# A nanobody interface with a Micromonospora family I36 peptidase inhibitor

The nanobody covers a patch of aromatic and aliphatic side chains, along with the basic N-terminal segment, on its target, a peptidase inhibitor family I36 protein from Micromonospora. All structures and binding outcomes here are computed predictions, not measurements.

Target sequence: MRLRKPSLTSVLASASAAAMASAAFAAPAYAAPTTTTAASSTCSYADGTVCFNDSIWFTGQEAEYAAPLGTGCANTPITIHGWVNLTSQTLKLYRGANCTGTAITVPVSDLHTSSTAYLSFKVA

Starting nanobody: DVQLVESGGGSVQAGGSLRLSCAASGRTYSISMKAWFRQAPGKEREFVVAIVLSSGSASYADSVKGRFTISVDNAKDTVYLQMNSLKPEDTAVYYCAALVFDAGEGGLYEYWGLGTQVTVSS

Folding the sequences together gives this model.
């Protein structure tokens, strides 16, 4: 039997972009570099994407980023406990927001999980 | 598709040990994870441990840390669960599961074995 992992309603609440609507409100111009692509709340697993999941067995909420990723840091809308890196780029995941704290390297073509939570990523 | 077959279940007294095996057959995936889950009568199925096959990285549920160890024999496409210091609350049907990325179909796919019974008496 073939199954795709479902999205949860709380990911839809994140995708309702309450924070994104607030982001149209003039924050200070000092913001850390970000990726060029906003996260999707549902992973497609298409070539050139990276999927994040907040569950070790991929039963939780999803966030997906598509290439081109840019060079800046992205704070994911979910806590990261699992990932599938289908981009052509090695990534770093960080335990802290804004790409701070301990980092791990995520190679291309990687399906992996961790009991450690990660909060942000960038291209390595 | 992947077929998973568990073996090694049985009855033991508390404090005893068992080793479960999960043999995989069928299509081979280079990007995959394996796990053990368990389900006691009247309870929801619960996570026990997962292992990422490419790295050997394992994640254990707190209730089994220090007592259970997952391992892999890649030559036999077999995953093992060594269960030591067994307690009556470990009594359950144990299921092997696989989570694979299928590049051709584009997605994550989940496969389950039929389970093996573990009974721990006091």

Numbering is sequential along each chain and follows no antibody scheme. Each design makes one or more swaps in the incumbent, the best binder so far.

## The CDR3 edge and CDR2

The first design has arginine in place of Tyr111, a CDR3 residue that grazes target Met1 and Arg2. Relative to the incumbent, the swap sharply lowers predicted affinity. No reliable pose emerges, though repulsion from target Arg2 is a plausible cause.

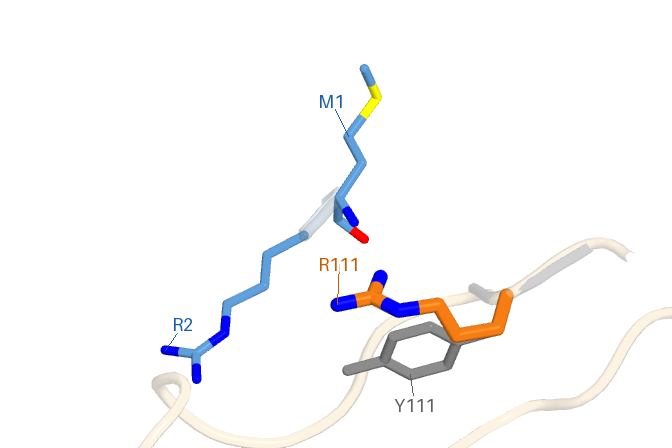
Arginine in place of Tyr111, overlaid on the earlier pose near target Met1 and Arg2, with the old side chain gray, the new one orange and target residues blue. Throughout, dashed lines are the polar contacts of just the one model drawn; the discussion ignores those that don't recur across predictions.

Next come proline in place of Ser55, which hydrogen-bonds to target His112, and glycine in place of Ala98, which brushes target Trp57. Should the binder carry both, its affinity is expected to fall steeply. The complex becomes uncertain; either swap could disturb the backbone, proline by constraining it and glycine by loosening it.

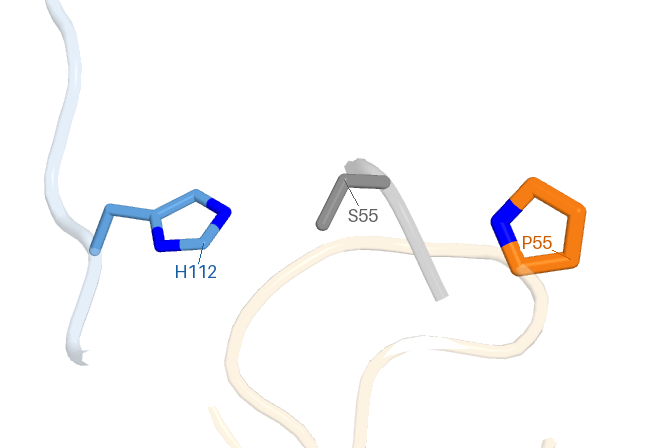
Proline in place of Ser55, overlaid on the earlier pose beside target His112.

Leucine in place of Ser55 alters the same partner of target His112 on its own. This binder is predicted to bind more weakly than the incumbent. Leucine only skims target Asp110 and His112. Binder Ser59 gains a hydrogen bond to the target Thr113 backbone, while binder Ala50 loses target Trp57. Losing the serine's hydrogen bond probably contributes.

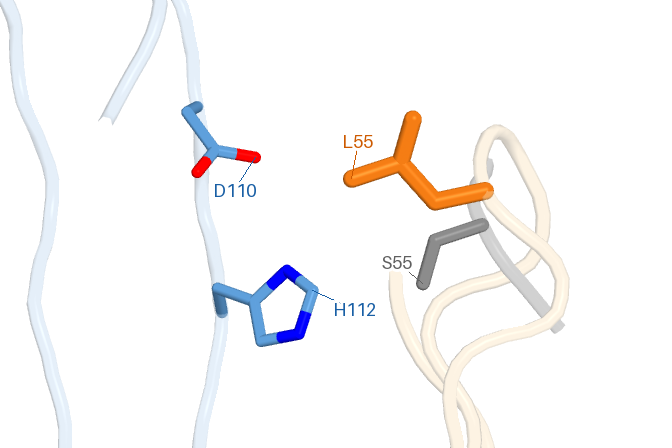
Leucine in place of Ser55, with target Asp110 and His112.

## Around target Trp57 and Phe58

One design combines valine in place of Met33, which lies against target Trp57, Phe58, Leu111, His112 and Thr113, with serine in place of Phe101, which meets target Leu86. Against the incumbent, the pair greatly reduces modelled affinity. No dependable pose results. Both swaps remove hydrophobic bulk, but their effects cannot be separated.

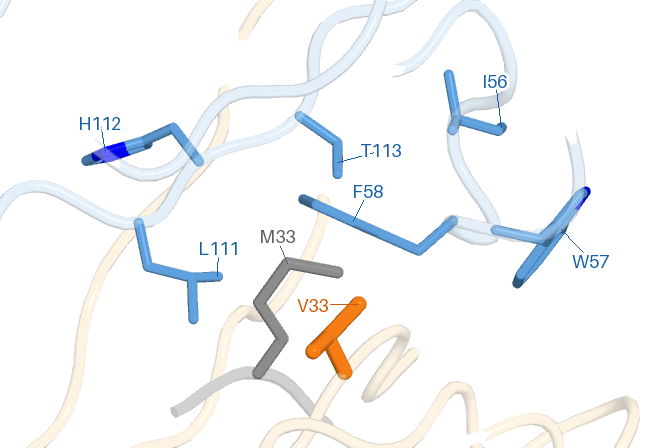
Valine in place of Met33, with target Trp57, Phe58, Leu111 and their neighbours.

Tryptophan in place of Leu99 enlarges a residue that contacts target Lys5, Trp57 and Phe58. If the binder carries it, computed affinity drops far. The binder cannot be placed with confidence, perhaps because the indole is too large for this space.

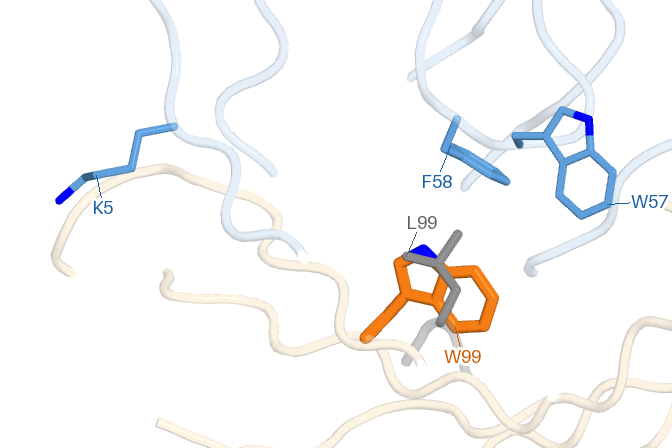
Tryptophan in place of Leu99, with target Lys5, Trp57 and Phe58.

Another design has methionine in place of Phe101 and tryptophan in place of Tyr109, residues that rest on target Leu86 and Arg2, respectively. It is predicted to bind far more weakly than the incumbent. Without a trustworthy pose, contacts cannot show which swap is responsible.

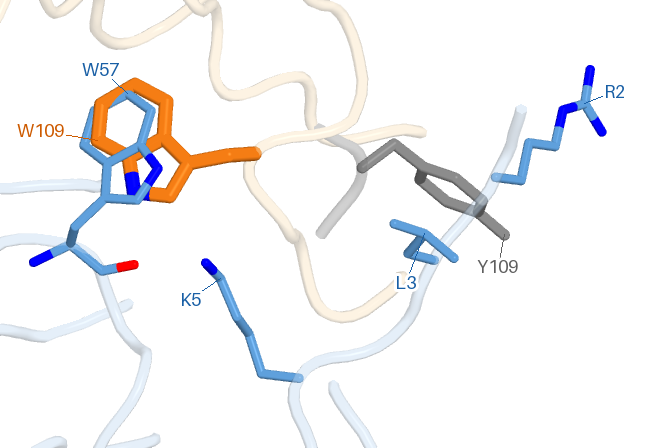
Tryptophan in place of Tyr109, overlaid on the earlier pose with target Arg2, Leu3, Lys5 and Trp57.

Asparagine in place of Ala35 changes a CDR1 contact with target Trp57. With the incumbent as the baseline, it lowers predicted affinity severely. The binding mode is unresolved; a larger, polar amide probably fits poorly against the ring.

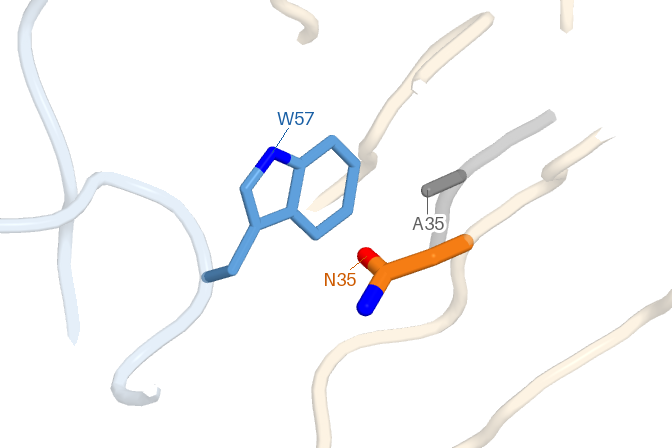
Asparagine in place of Ala35, with target Trp57.

## CDR3 and the surface near target Tyr45

Glutamine in place of Gly107 adds a side chain where the binder lightly meets target Arg4 and Tyr45. Should the binder carry it, affinity is expected to rise, and this design becomes the incumbent. The glutamine has no stable target contact itself. Binder Ser32 gains target Leu111, and binder Phe101 gains target Tyr45 and Leu111. Meanwhile, binder Ile31 leaves target Ser109 and Leu111, and binder Leu108 leaves target Val84. The benefit may be indirect, through a less flexible CDR3.

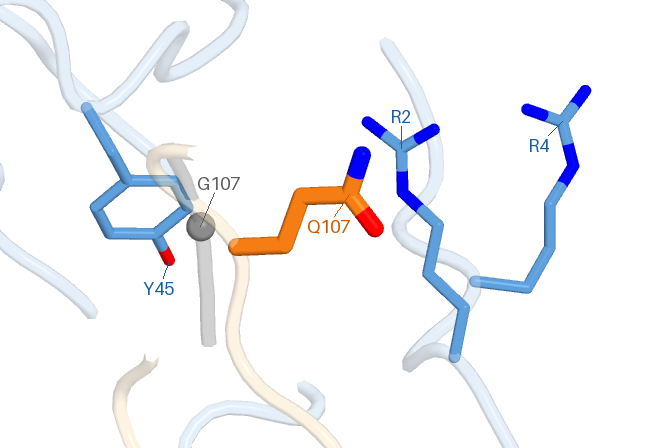
Glutamine in place of Gly107, with target Arg2, Arg4 and Tyr45.

Keeping Gln107, the next design has leucine in place of Phe101, now against target Tyr45, Val84, Leu86 and Leu111, and arginine in place of Ala103, which lacks a consistent partner. It is predicted to bind more strongly and becomes the incumbent. Leucine retains those contacts except Val84. Arginine forms a salt bridge with target Asp47, lies along target Leu86 and hydrogen-bonds to target Ser109. Binder Gln107 and Tyr109 also reach target Leu3, and binder Glu110 pairs with target Arg2. The arginine's contacts offer a plausible explanation, but neither swap is tested alone.

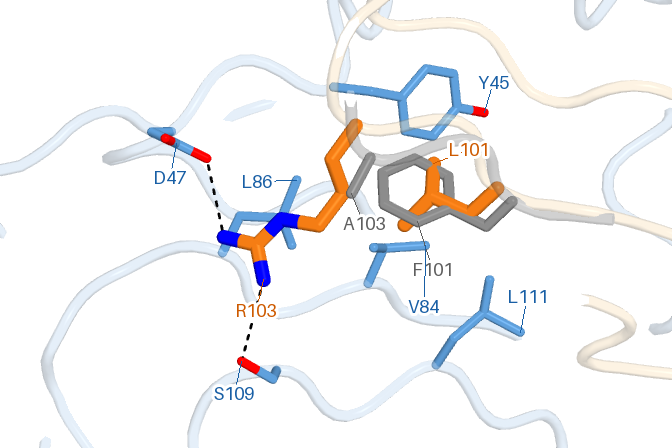
Leucine in place of Phe101 and arginine in place of Ala103, with target Tyr45, Asp47, Val84, Leu86, Ser109 and Leu111.

## The Trp57 pocket and adjoining CDR3

Tyrosine in place of Leu99 alters a contact with target Trp57. Compared with the incumbent, it greatly lowers modelled affinity. The pose shifts, and the tyrosine meets target Phe58 instead. Binder Met33 loses target Trp57 and Phe58, and binder Arg45 now meets Trp57. As with tryptophan here, an aromatic ring seems too bulky.

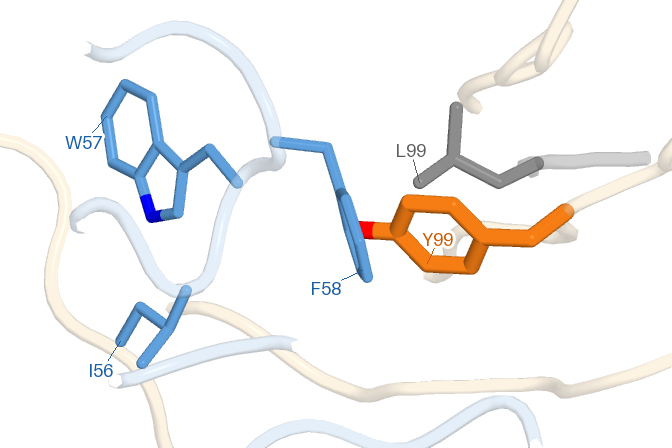
Tyrosine in place of Leu99, with target Ile56, Trp57 and Phe58.

Tyrosine in place of Lys34 changes a residue in marginal contact with target Trp57. If the binder carries it, predicted affinity holds about steady, and the incumbent stays. The tyrosine's contact is equally slight, suggesting that this side chain points away from the interface.

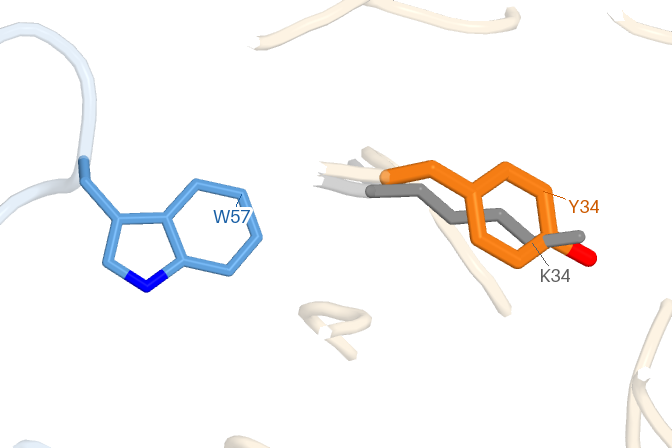
Tyrosine in place of Lys34, with target Trp57.

A further design pairs serine in place of Leu101, which touches target Tyr45, Leu86 and Leu111, with tyrosine in place of Leu108, which touches target Tyr45 and Phe58. Its computed binding is much weaker than the incumbent's. No convincing pose is found; lost hydrophobic contact, crowding or both could be responsible.

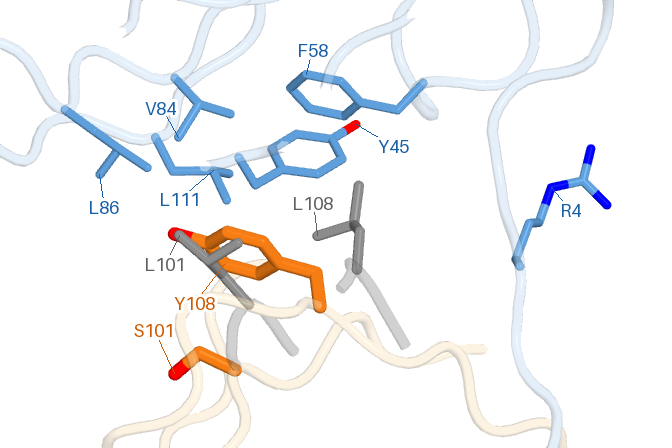
Tyrosine in place of Leu108 and serine in place of Leu101, overlaid on the earlier pose with target Tyr45, Phe58, Leu86 and Leu111.

Tyrosine in place of Ala50 accompanies tyrosine in place of Leu99; both original residues flank target Trp57. Relative to the incumbent, the pair sharply reduces predicted affinity. The pose is uncertain, possibly through crowding. The swap at 99 is damaging alone, so the role of position 50 is unclear.

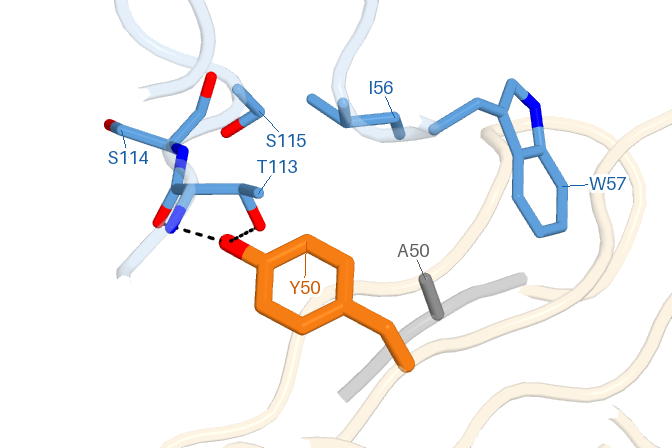
Tyrosine in place of Ala50, with target Ile56, Trp57, Thr113, Ser114 and Ser115.

Methionine in place of Ala50 changes only that neighbour of target Trp57. Should the binder carry it, affinity is expected to fall steeply. Methionine merely brushes target Ile56 and Thr113. Binder Ser55 loses its hydrogen bond to target His112, and binder Ser59 loses target Ile56, suggesting that the longer side chain pushes CDR2 away.

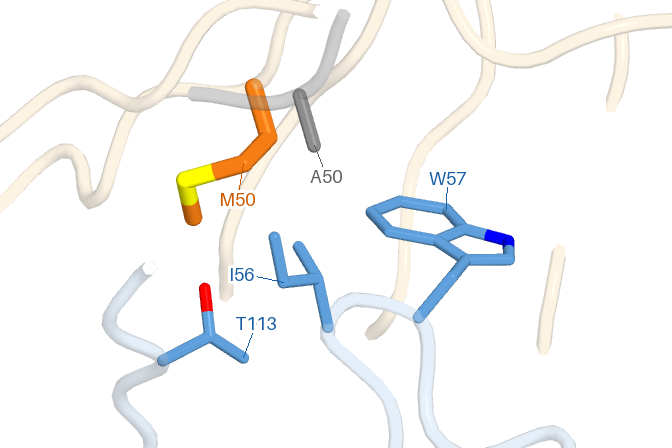
Methionine in place of Ala50, with target Ile56, Trp57 and Thr113.

Glycine in place of Ala98, which grazes target Trp57, is evaluated with tyrosine in place of Gln107, which rests on target Leu3. This binder is predicted to bind more weakly than the incumbent. Glycine still grazes Trp57, tyrosine contacts target Leu3, Lys5 and Pro6, and binder Leu108 gains a backbone hydrogen bond with target Arg4. These added contacts do not explain the decline; glycine may loosen the base of CDR3, but it is never tested alone.

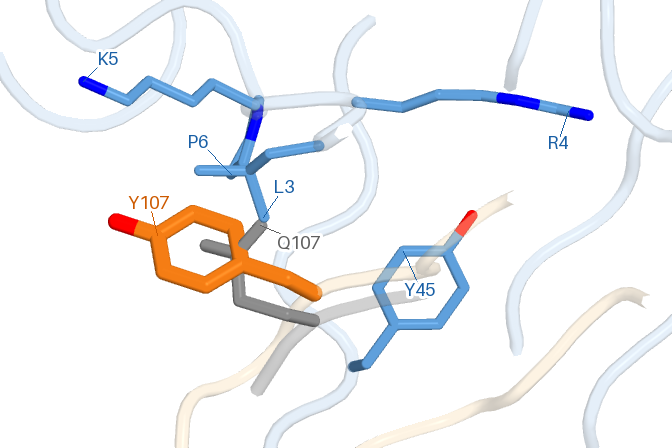
Tyrosine in place of Gln107, with target Leu3, Arg4, Lys5, Pro6 and Tyr45.

## The whole interface

The best design has leucine in place of Phe101, arginine in place of Ala103 and glutamine in place of Gly107. Its interface is confidently modelled, and its predicted binding is far stronger than that of the starting nanobody.

Final sequence: DVQLVESGGGSVQAGGSLRLSCAASGRTYSISMKAWFRQAPGKEREFVVAIVLSSGSASYADSVKGRFTISVDNAKDTVYLQMNSLKPEDTAVYYCAALVLDRGEGQLYEYWGLGTQVTVSS

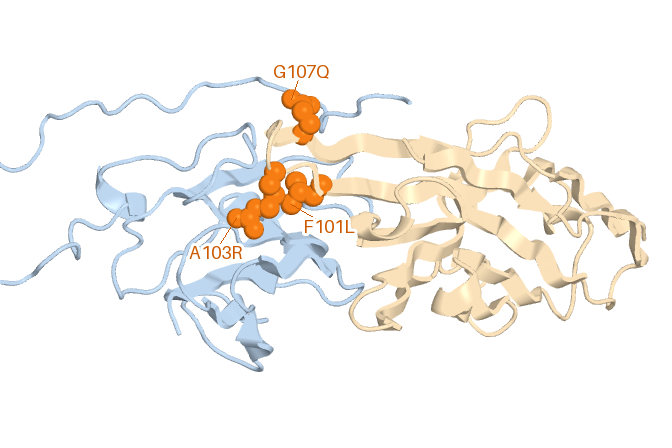
The final complex, with the target pale blue, the binder pale orange and side chains that differ from the start as orange spheres.

The predictions favor a close-fitting nonpolar pocket for target Trp57, formed by binder Met33, Ala35, Phe37, Ala50, Ala97 and Leu99, with small residues at 35 and 50 and leucine at 99. Beside it, they favor aliphatic binder residues at 101 and 108 against target Tyr45 and its hydrophobic neighbours, and glutamine over glycine at 107. At the rim, the preferred binder offers Ser55 to target His112, Arg103 to target Asp47, and Glu110 to target Arg2 and Arg4.

In the binder, the predictions disfavor aromatic rings at 99, bulk at 50, asparagine at 35, leucine at 55 and arginine at 111. Valine at 33, glycine at 98, serine at 101 and tyrosine at 108 also warrant caution, although that evidence comes only from paired swaps.